Interviewer: What is the starting design, and how does it sit?

The target, a Streptomyces thioredoxin family protein: MIQVTNAEQYSTPLQTNPKVVVLFTAVWCGPCKLITPEFKRLSTAPENSTIAFAAIDVDQVPAVSEKAGIRAMPTFQTYFGGDKKGELLGADPQNLRRLVNELAGV

The binder, an antibody Fv numbered sequentially along each chain: VH: EVQLVQSGAEVKKPGESLKISCKGSGYNFADSAIGWVRQMPGKGLEWMGIIEIKYSVTRYSPSFQGQVTISADKSISTAYLQWSSLKASDTAMYYCAREDDEIYTMAFWGQGTLVTVSS VL: DIQMTQSPSSLSASVGDRVTITCRASQSVINYLNWYQQKPGKAPKLLIYAASSLHSGVPSRFSGSGSGTDFTLTISSLQPEDFATYYCQQILGLHYTFGQGTKVEVK

Predicted starting complex, target first:
């Protein structure tokens, strides 16, 4: 799982990986704490080996969260070929798994 | 038993500095977040910001960014709210609150610190 | 930021009444909505979290409902100790926000 601490670490995975899932999070965010274990589990699951998982701390890289239009946390965004394909707001494990599975099947 | 004990009431003049405290006990202080809430006389609750103690990371409401400093000292299980230069409009009750470990919501509240700023 | 608007701002009620308070968010907060009770001179007390989950030790006459933008706190049979001010709070946005409060007064 890629830990994004600057704008280049955000842009590069999108440019170099066909399938990307991005988590926008913060260490103080209660709902983020609830879903992070599931996000980590999905990132190491063999069925998701073709997907790059990245986590972005909105306090460390605020410009990235602004560019991505983040207004809620946690926010998940999926990308295929550098194009945004999906978004999920909030800590919802069932819909997160669905979002990731949909990306895996592309 | 989880407890948050805040420092006592303060009477200050405009332009003075102030640091009020919130001491936590009955839990692992470093493993939780502490939020600060303002209540002006006769008004509602306003979220000021939050600190994740373990990492010393803060998030402020836009209305309070640059107006106050939220901090903590893990060694004495204490969070702080601090002004470098008080205004009369800072007169309010200030609450600290602790995030619950399971539901991640502010379930435990201090008793409040009344701050009065007047000439 | 997500604005939270409560209705009504105040209401008068008698013991035994069913009381309904609403909270509307300026954008969806899903179910990341809490309810607090505050009596004069006291700290807020958590009643409901996740829109509808009753916090430990809170009487079952309190219930929460709704999702998205529209939420309701209901007191099924008002008791003397329930005269207080009630606040909703969202915790989905980049900054948490409270509603302006609803004061429940004796009729």
């Amino acid at each position: 799982m890629i830990q994004v601490t600057n704008a280049e670490q955000y842009s590069t995975p999108l440019q170099t990986n066909p399938k990307v899932v991005v988590l926008f999070t913060a260490v103080w965010c209660g709902p983020c704490k609830l879903i992070t274990p599931e996000f980590k589990r999905l990132s190491t699951a063999p069925e998701n080996s073709t997907i790059a998982f990245a986590a972005i701390d909105v306090d460390q890289v605020p410009a990235v969260s602004e560019k991505a239009g983040i207004r809620a946390m946690p926010t998940f965004q999926t990308y295929f070929g550098g194009d945004k394909k999906g978004e999920l707001l909030g800590a919802d494990p069932q819909n997160l798994r669905r979002l990731v599975n949909e990306l895996a099947g592309v | 038993e989880v407890q948050l004990v805040q420092s006592g009431a303060e009477v200050k003049k405009p332009g003075e500095s102030l640091k009020i405290s919130c001491k936590g006990s009955g839990y692992n202080f470093a493993d939780s977040a502490i939020g600060w809430v303002r209540q002006m006389p006769g008004k509602g609750l306003e979220w000021m910001g939050i600190i994740e103690i373990k990492y010393s990371v803060t998030r402020y409401s836009p209305s309070f960014q640059g107006q106050v400093t939220i901090s903590a000292d893990k060694s004495i299980s204490t969070a702080y709210l601090q002004w470098s230069s008080l205004k009369a409009s800072d007169t309010a009750m200030y609450y600290c609150a602790r995030e619950d470990d399971e539901i991640y919501t502010m379930a435990f509240w201090g008793q409040g610190t009344l701050v009065t700023v007047s000439s | 930021d997500i604005q939270m608007t409560q209705s009504p701002s105040s209401l008068s009620a008698s013991v035994g009444d069913r009381v309904t308070i609403t909270c509307r968010a300026s954008q969806s907060v899903i179910n990341y909505l809490n309810w607090y009770q505050q009596k004069p001179g006291k700290a807020p007390k958590l009643l409901i979290y996740a829109a509808s989950s009753l916090h430990s030790g809170v009487p079952s006459r309190f219930s929460g409902s709704g999702s998205g933008t529209d939420f309701t706190l209901t007191i099924s049979s008002l008791q003397p100790e329930d005269f207080a001010t009630y606040y909703c709070q969202q915790i989905l946005g980049l900054h948490y926000t409270f509603g302006q409060g609803t004061k429940v007064e004796v009729k």

Designer: All structures and binding outcomes here are computed, not measured. Heavy-chain Ile50 and Arg59 and light-chain Tyr96 surround the target's Trp28, while the light-chain loops reach around target Pro31, Met73 and Leu89. From here on, residues without a chain label are the target's.

Interviewer: Would heavy-chain Thr58→Tyr + light-chain Tyr32→Gln + light-chain Tyr96→Arg compromise the hold?

Designer: Yes, the predicted hold loosens. Light-chain Gln32 adds a hydrogen bond to the Met73 backbone, but light-chain Arg96 only grazes Trp28, where tyrosine packed. Losing that aromatic contact may outweigh the gain.

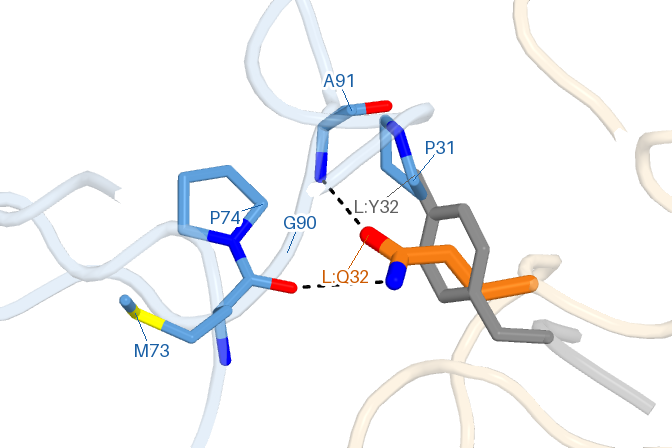
Light-chain Tyr32→Gln near Pro31, Met73 and Ala91, with the old side chain gray, the new orange and target residues blue. Only one of the repeated predictions is pictured each time, with dashes for its possible hydrogen bonds; some don't hold up in repeat predictions, and the text doesn't count them.

Interviewer: Sort heavy-chain Ala33→Tyr + heavy-chain Ile50→Leu + light-chain Tyr96→Ile: stronger, weaker or unchanged?

Designer: Much weaker in the prediction, with no reliable pose. The latter two mutations both alter side chains that held Trp28, a possible cause.

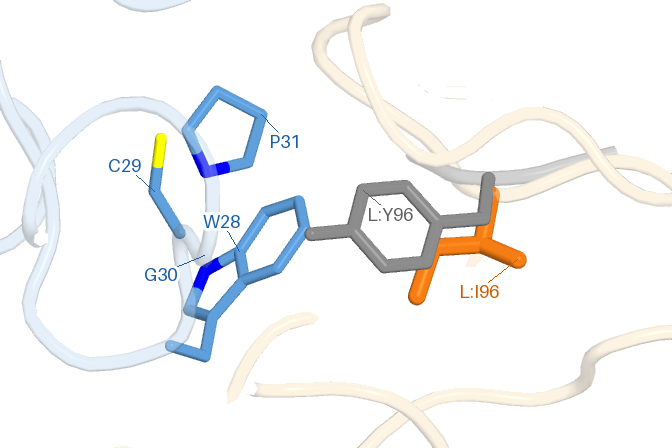
Light-chain Tyr96→Ile beside Trp28, Cys29, Gly30 and Pro31.

Interviewer: Would heavy-chain Ile50→Thr + heavy-chain Tyr55→Phe hurt the grip?

Designer: Yes, the predicted grip falls sharply, and the placement is uncertain. Phenylalanine keeps the ring that met Val27, so I suspect the smaller, polar threonine covers Trp28 poorly.

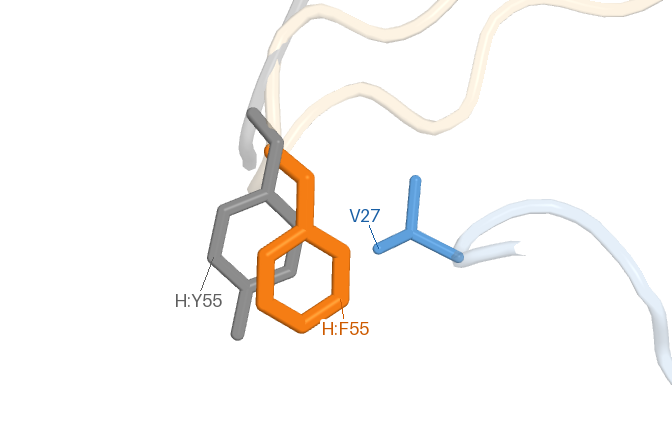
Heavy-chain Tyr55→Phe near Val27, laid onto the parent's pose.

Interviewer: Your verdict on light-chain Leu94→Val + light-chain Tyr96→Met: help, hindrance or neither?

Designer: A large predicted hindrance, again without a trustworthy pose. Valine shortens the side chain that met Ile70, Arg71 and Met73, and methionine removes a ring from Trp28. Either could matter.

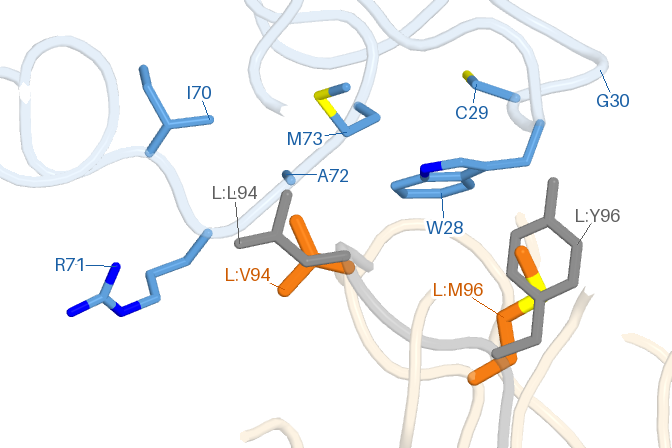
Light-chain Leu94→Val + light-chain Tyr96→Met near Trp28, Ile70, Arg71 and Met73.

Interviewer: Would heavy-chain Glu52→Asp + light-chain Leu92→Ile loosen the hold?

Designer: Unlikely; it is predicted to tighten, and this candidate becomes the parent. The shorter aspartate still meets Val27 and Trp28 but loses the Lys33 salt bridge. Isoleucine keeps the Ala72 contact and the backbone hydrogen bond with Met73. These contacts don't explain the gain.

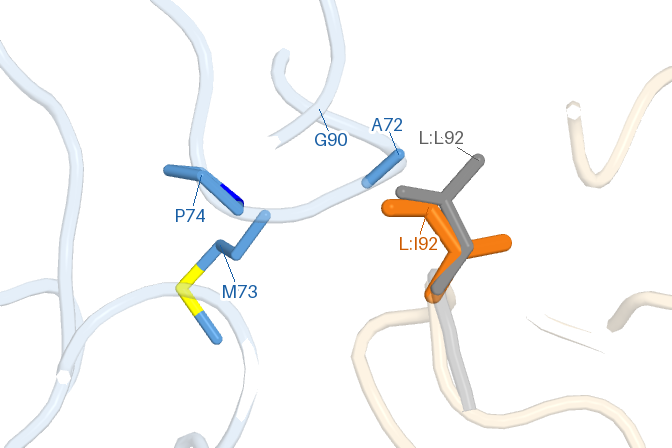
Light-chain Leu92→Ile beside Ala72 and Met73.

Interviewer: Which bin for heavy-chain Arg59→Met + light-chain Ile30→Glu + light-chain Leu94→Tyr?

Designer: Weaker, by prediction. Tyrosine reaches Trp28 and Val58 and hydrogen-bonds to Asp59, but methionine cannot keep the Asp59 salt bridge, and glutamate puts charge against hydrophobic Leu89. Both are plausible costs.

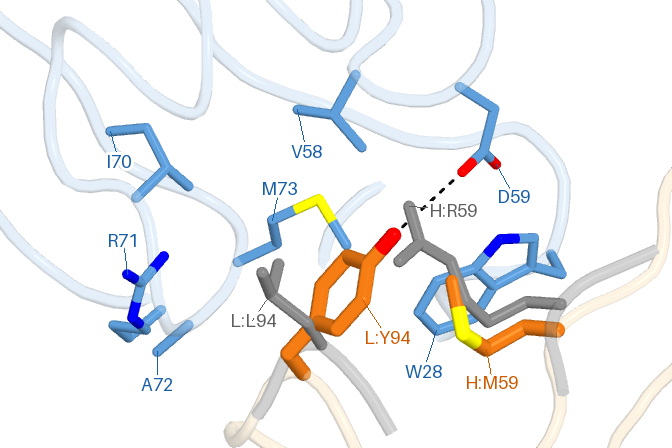
Light-chain Leu94→Tyr + heavy-chain Arg59→Met around Trp28, Val58 and Asp59.

Interviewer: Would heavy-chain Val57→Ile + heavy-chain Glu99→Gln + light-chain Ile30→Leu hurt the grip?

Designer: No, predicted binding improves, making this the parent. The larger isoleucine extends to Gln60. Glutamine trades a Lys33 salt bridge for hydrogen bonds to Lys33 and the Trp28 backbone; unlike glutamate, its amide can donate as well as accept. Leucine stays on Leu89. No mutation earns the credit alone.

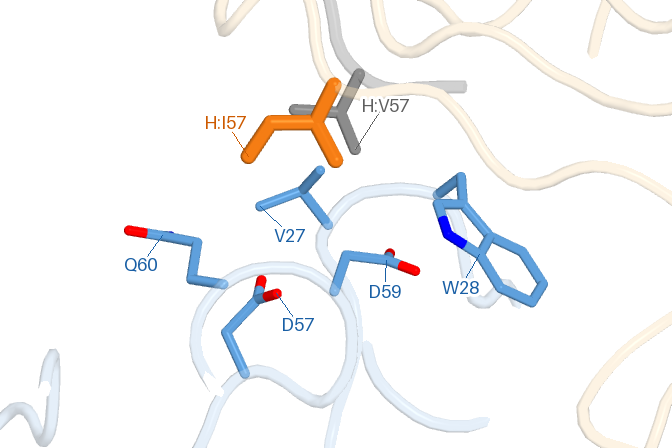
Heavy-chain Val57→Ile near Val27, Asp59 and Gln60.

Interviewer: Does heavy-chain Arg59→Asn + light-chain Ile92→Leu help or hinder?

Designer: It is expected to hinder. Asparagine offers Asp59 a neutral hydrogen bond in place of a salt bridge. Leucine meets Ala72 but leaves Leu89, which isoleucine touches in this parent. Both losses may contribute.

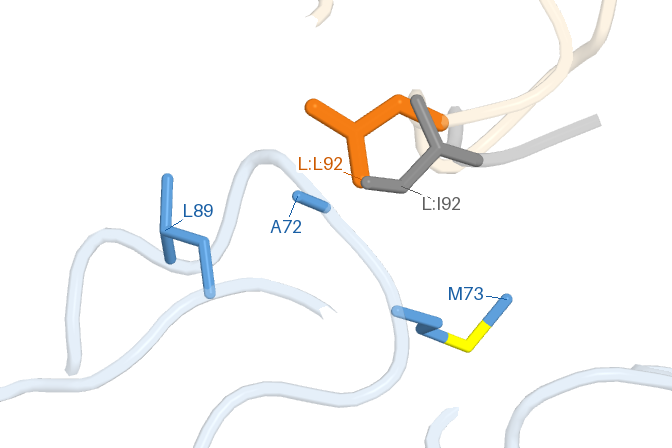
Light-chain Ile92→Leu among Ala72, Met73 and Leu89.

Interviewer: Would heavy-chain Arg59→Lys + heavy-chain Tyr104→Ser + light-chain Tyr32→Leu compromise the hold?

Designer: Yes, severely, in the model. Lysine preserves the Asp59 salt bridge, but little serine no longer lies against Lys33, and leucine drops the Ala91 backbone hydrogen bond. Lys33 also switches from heavy-chain Gln99 to heavy-chain Asp52. Thinner cover over that helix may be part of the cost.

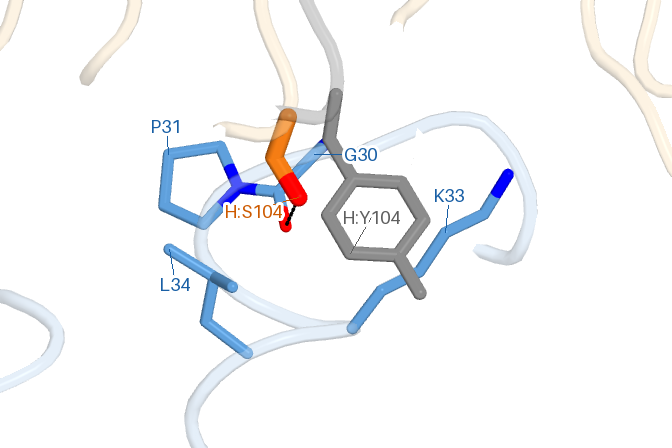
Heavy-chain Tyr104→Ser facing Gly30, Lys33 and Leu34.

Interviewer: Where would you sort heavy-chain Thr58→Ile + heavy-chain Thr105→Val + light-chain Ile92→Phe?

Designer: Under weaker predicted binding. Phenylalanine spans Ala72 and Leu89, while light-chain Leu30 loses Leu89. The heavy-chain positions have little or no target contact, so the cause is unclear.

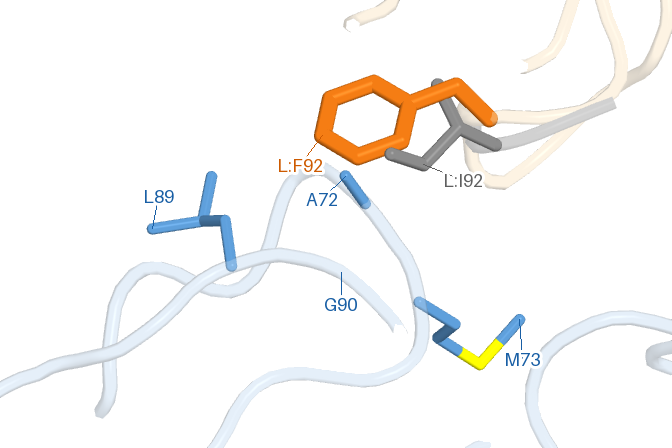
Light-chain Ile92→Phe near Ala72, Met73 and Leu89.

Interviewer: Would heavy-chain Ala33→Ser + heavy-chain Lys54→Pro + light-chain Ile92→Phe hurt the grip?

Designer: Yes, the computed grip weakens. Phenylalanine again takes over Leu89 from light-chain Leu30. Serine only brushes the target. Proline makes no lasting contact, though it could constrain its loop.

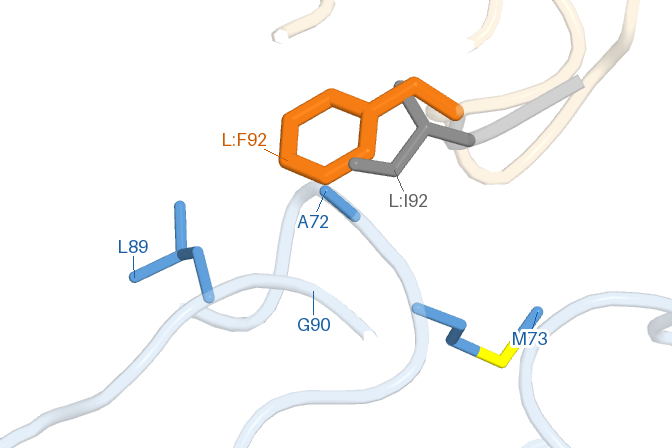
Light-chain Ile92→Phe with Ala72, Leu89 and Gly90.

Interviewer: Your verdict on light-chain Ile92→Asp + light-chain Leu94→Trp?

Designer: A major predicted hindrance. Tryptophan adds contact with Val58 and Ile70, and aspartate retains the Met73 backbone bond. But both light-chain 92 and light-chain Leu30 let go of Leu89. A carboxylate probably suits that greasy patch badly, and tryptophan may crowd its site.

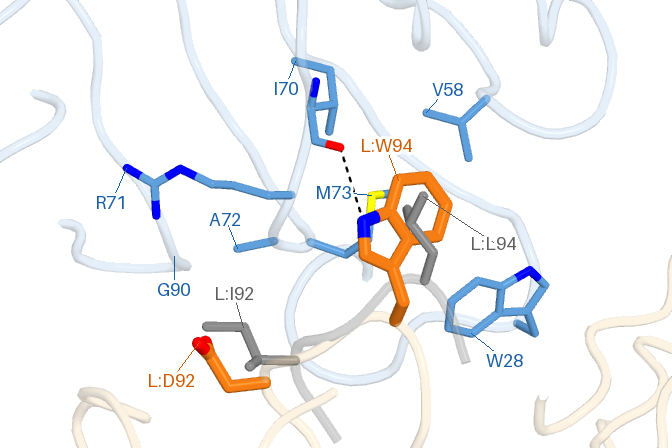
Light-chain Leu94→Trp + light-chain Ile92→Asp around Val58, Ile70 and Met73.

Interviewer: Would light-chain Val29→Ile + light-chain Tyr32→Asp + light-chain Ile92→Phe loosen the hold?

Designer: Unlikely; the modelled hold tightens, and this becomes the parent. Phenylalanine now covers Gly90 as well as Ala72 and Leu89, and light-chain Leu30 shifts to Gly90. Aspartate stays on Pro31 but loses the Ala91 hydrogen bond, while isoleucine has no steady target contact. Since phenylalanine also appears in weaker candidates, context seems to matter: perhaps removing the tyrosine ring gives it room.

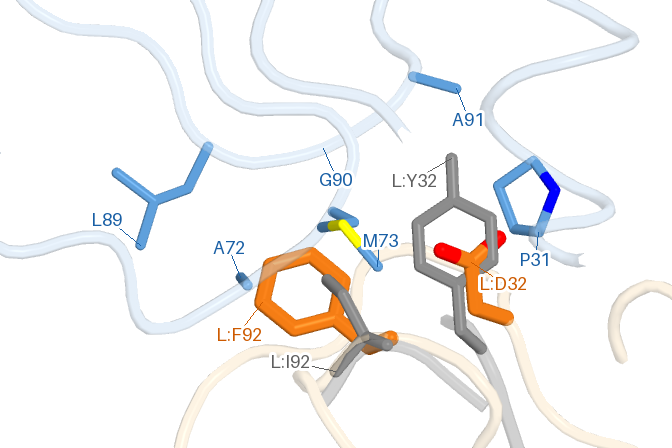
Light-chain Ile92→Phe + light-chain Tyr32→Asp near Pro31, Ala72, Leu89 and Gly90.

Interviewer: Stronger, weaker or unchanged for heavy-chain Tyr55→Asp + heavy-chain Thr58→Ile?

Designer: About unchanged in the prediction, so the parent stays. Aspartate largely gives up tyrosine's packing on Val27, suggesting that contact is dispensable. Isoleucine, like threonine, just skims Asp59.

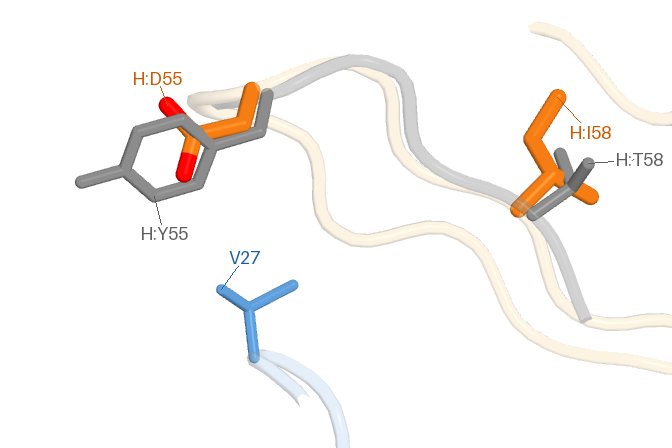
Heavy-chain Tyr55→Asp + heavy-chain Thr58→Ile, with Val27.

Interviewer: Would heavy-chain Tyr55→Asp + light-chain His95→Tyr hurt the grip?

Designer: No, predicted binding holds about steady, and the parent is kept. The Val27 contact fades again, and neither residue at light-chain 95 engages the target consistently.

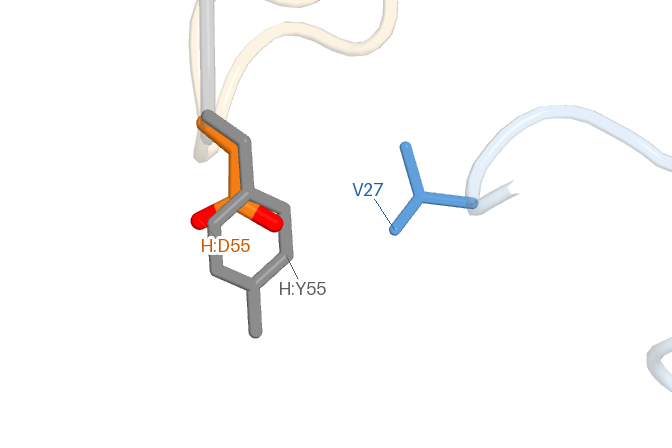
Heavy-chain Tyr55→Asp beside Val27.

Interviewer: Help, hindrance or neither for heavy-chain Ala33→Leu + heavy-chain Arg59→His + light-chain Gly93→Ala?

Designer: A predicted hindrance. Leucine gains packing on Trp28, and alanine stays marginal. Histidine hydrogen-bonds to Asp59 without arginine's salt bridge, a plausible cost. Light-chain Leu94 also trades Ile70 for Trp28.

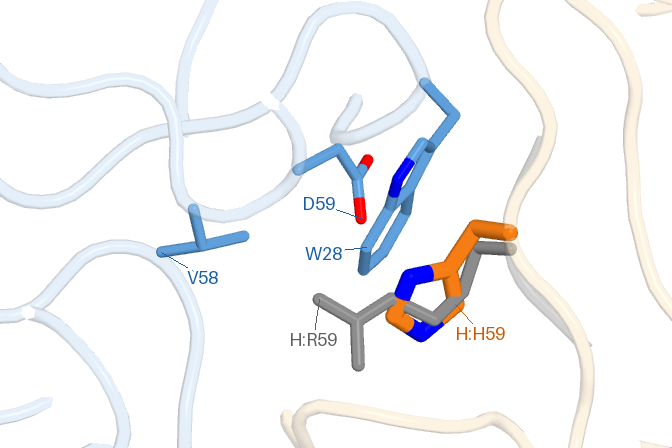
Heavy-chain Arg59→His near Trp28, Val58 and Asp59.

Interviewer: Would heavy-chain Thr58→His + light-chain Ile91→Trp + light-chain Phe92→Trp compromise the hold?

Designer: Yes, the predicted loss is large. Light-chain Trp91 spreads from Pro31 onto Gly30 and Leu34, light-chain Trp92 keeps phenylalanine's contacts, and histidine stays peripheral. The contacts don't account for it, though adjacent tryptophans may strain the loop.

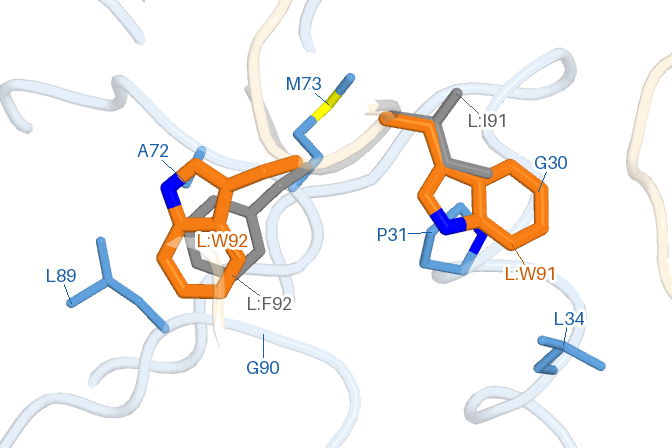
Light-chain Phe92→Trp + light-chain Ile91→Trp near Pro31, Leu34, Ala72 and Leu89.

Interviewer: Which design comes out best?

Designer: The current parent, predicted to bind far better than the start, with a confidently modelled interface. It carries heavy-chain Glu52→Asp + Val57→Ile + Glu99→Gln and light-chain Val29→Ile + Ile30→Leu + Tyr32→Asp + Leu92→Phe.

Its sequence: VH: EVQLVQSGAEVKKPGESLKISCKGSGYNFADSAIGWVRQMPGKGLEWMGIIDIKYSITRYSPSFQGQVTISADKSISTAYLQWSSLKASDTAMYYCARQDDEIYTMAFWGQGTLVTVSS VL: DIQMTQSPSSLSASVGDRVTITCRASQSILNDLNWYQQKPGKAPKLLIYAASSLHSGVPSRFSGSGSGTDFTLTISSLQPEDFATYYCQQIFGLHYTFGQGTKVEVK

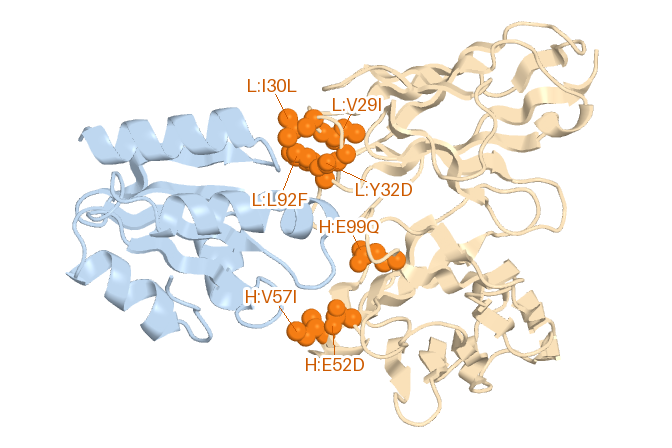
The whole final complex, target pale blue and binder pale orange, with side chains that differ from the start as orange spheres.

Interviewer: What does this target want from a binder?

Designer: Mutations came in groups, so each preference is an inference. The predictions favor enclosing Trp28 with hydrophobic heavy-chain Ile50, aromatic light-chain Tyr96 and heavy-chain Arg59, whose charge also pairs with Asp59. Around Lys33 they favor the ring of heavy-chain Tyr104 and the amide of heavy-chain Gln99, with heavy-chain Asp52 and Ile57 against Val27.

They also favor moderately sized aliphatic light-chain Ile91 on Pro31 and light-chain Leu94 on Met73. Light-chain 92 bonds backbone to backbone with Met73 and suits a hydrophobic side chain over Leu89, best as phenylalanine alongside light-chain Ile29 and Asp32. Heavy-chain 55 appears tolerant.

Avoid weakening the cover on Trp28, putting acids against Leu89, or loading light-chain 91, 92 and 94 with tryptophan: extra contacts alone do not bring stronger predicted binding.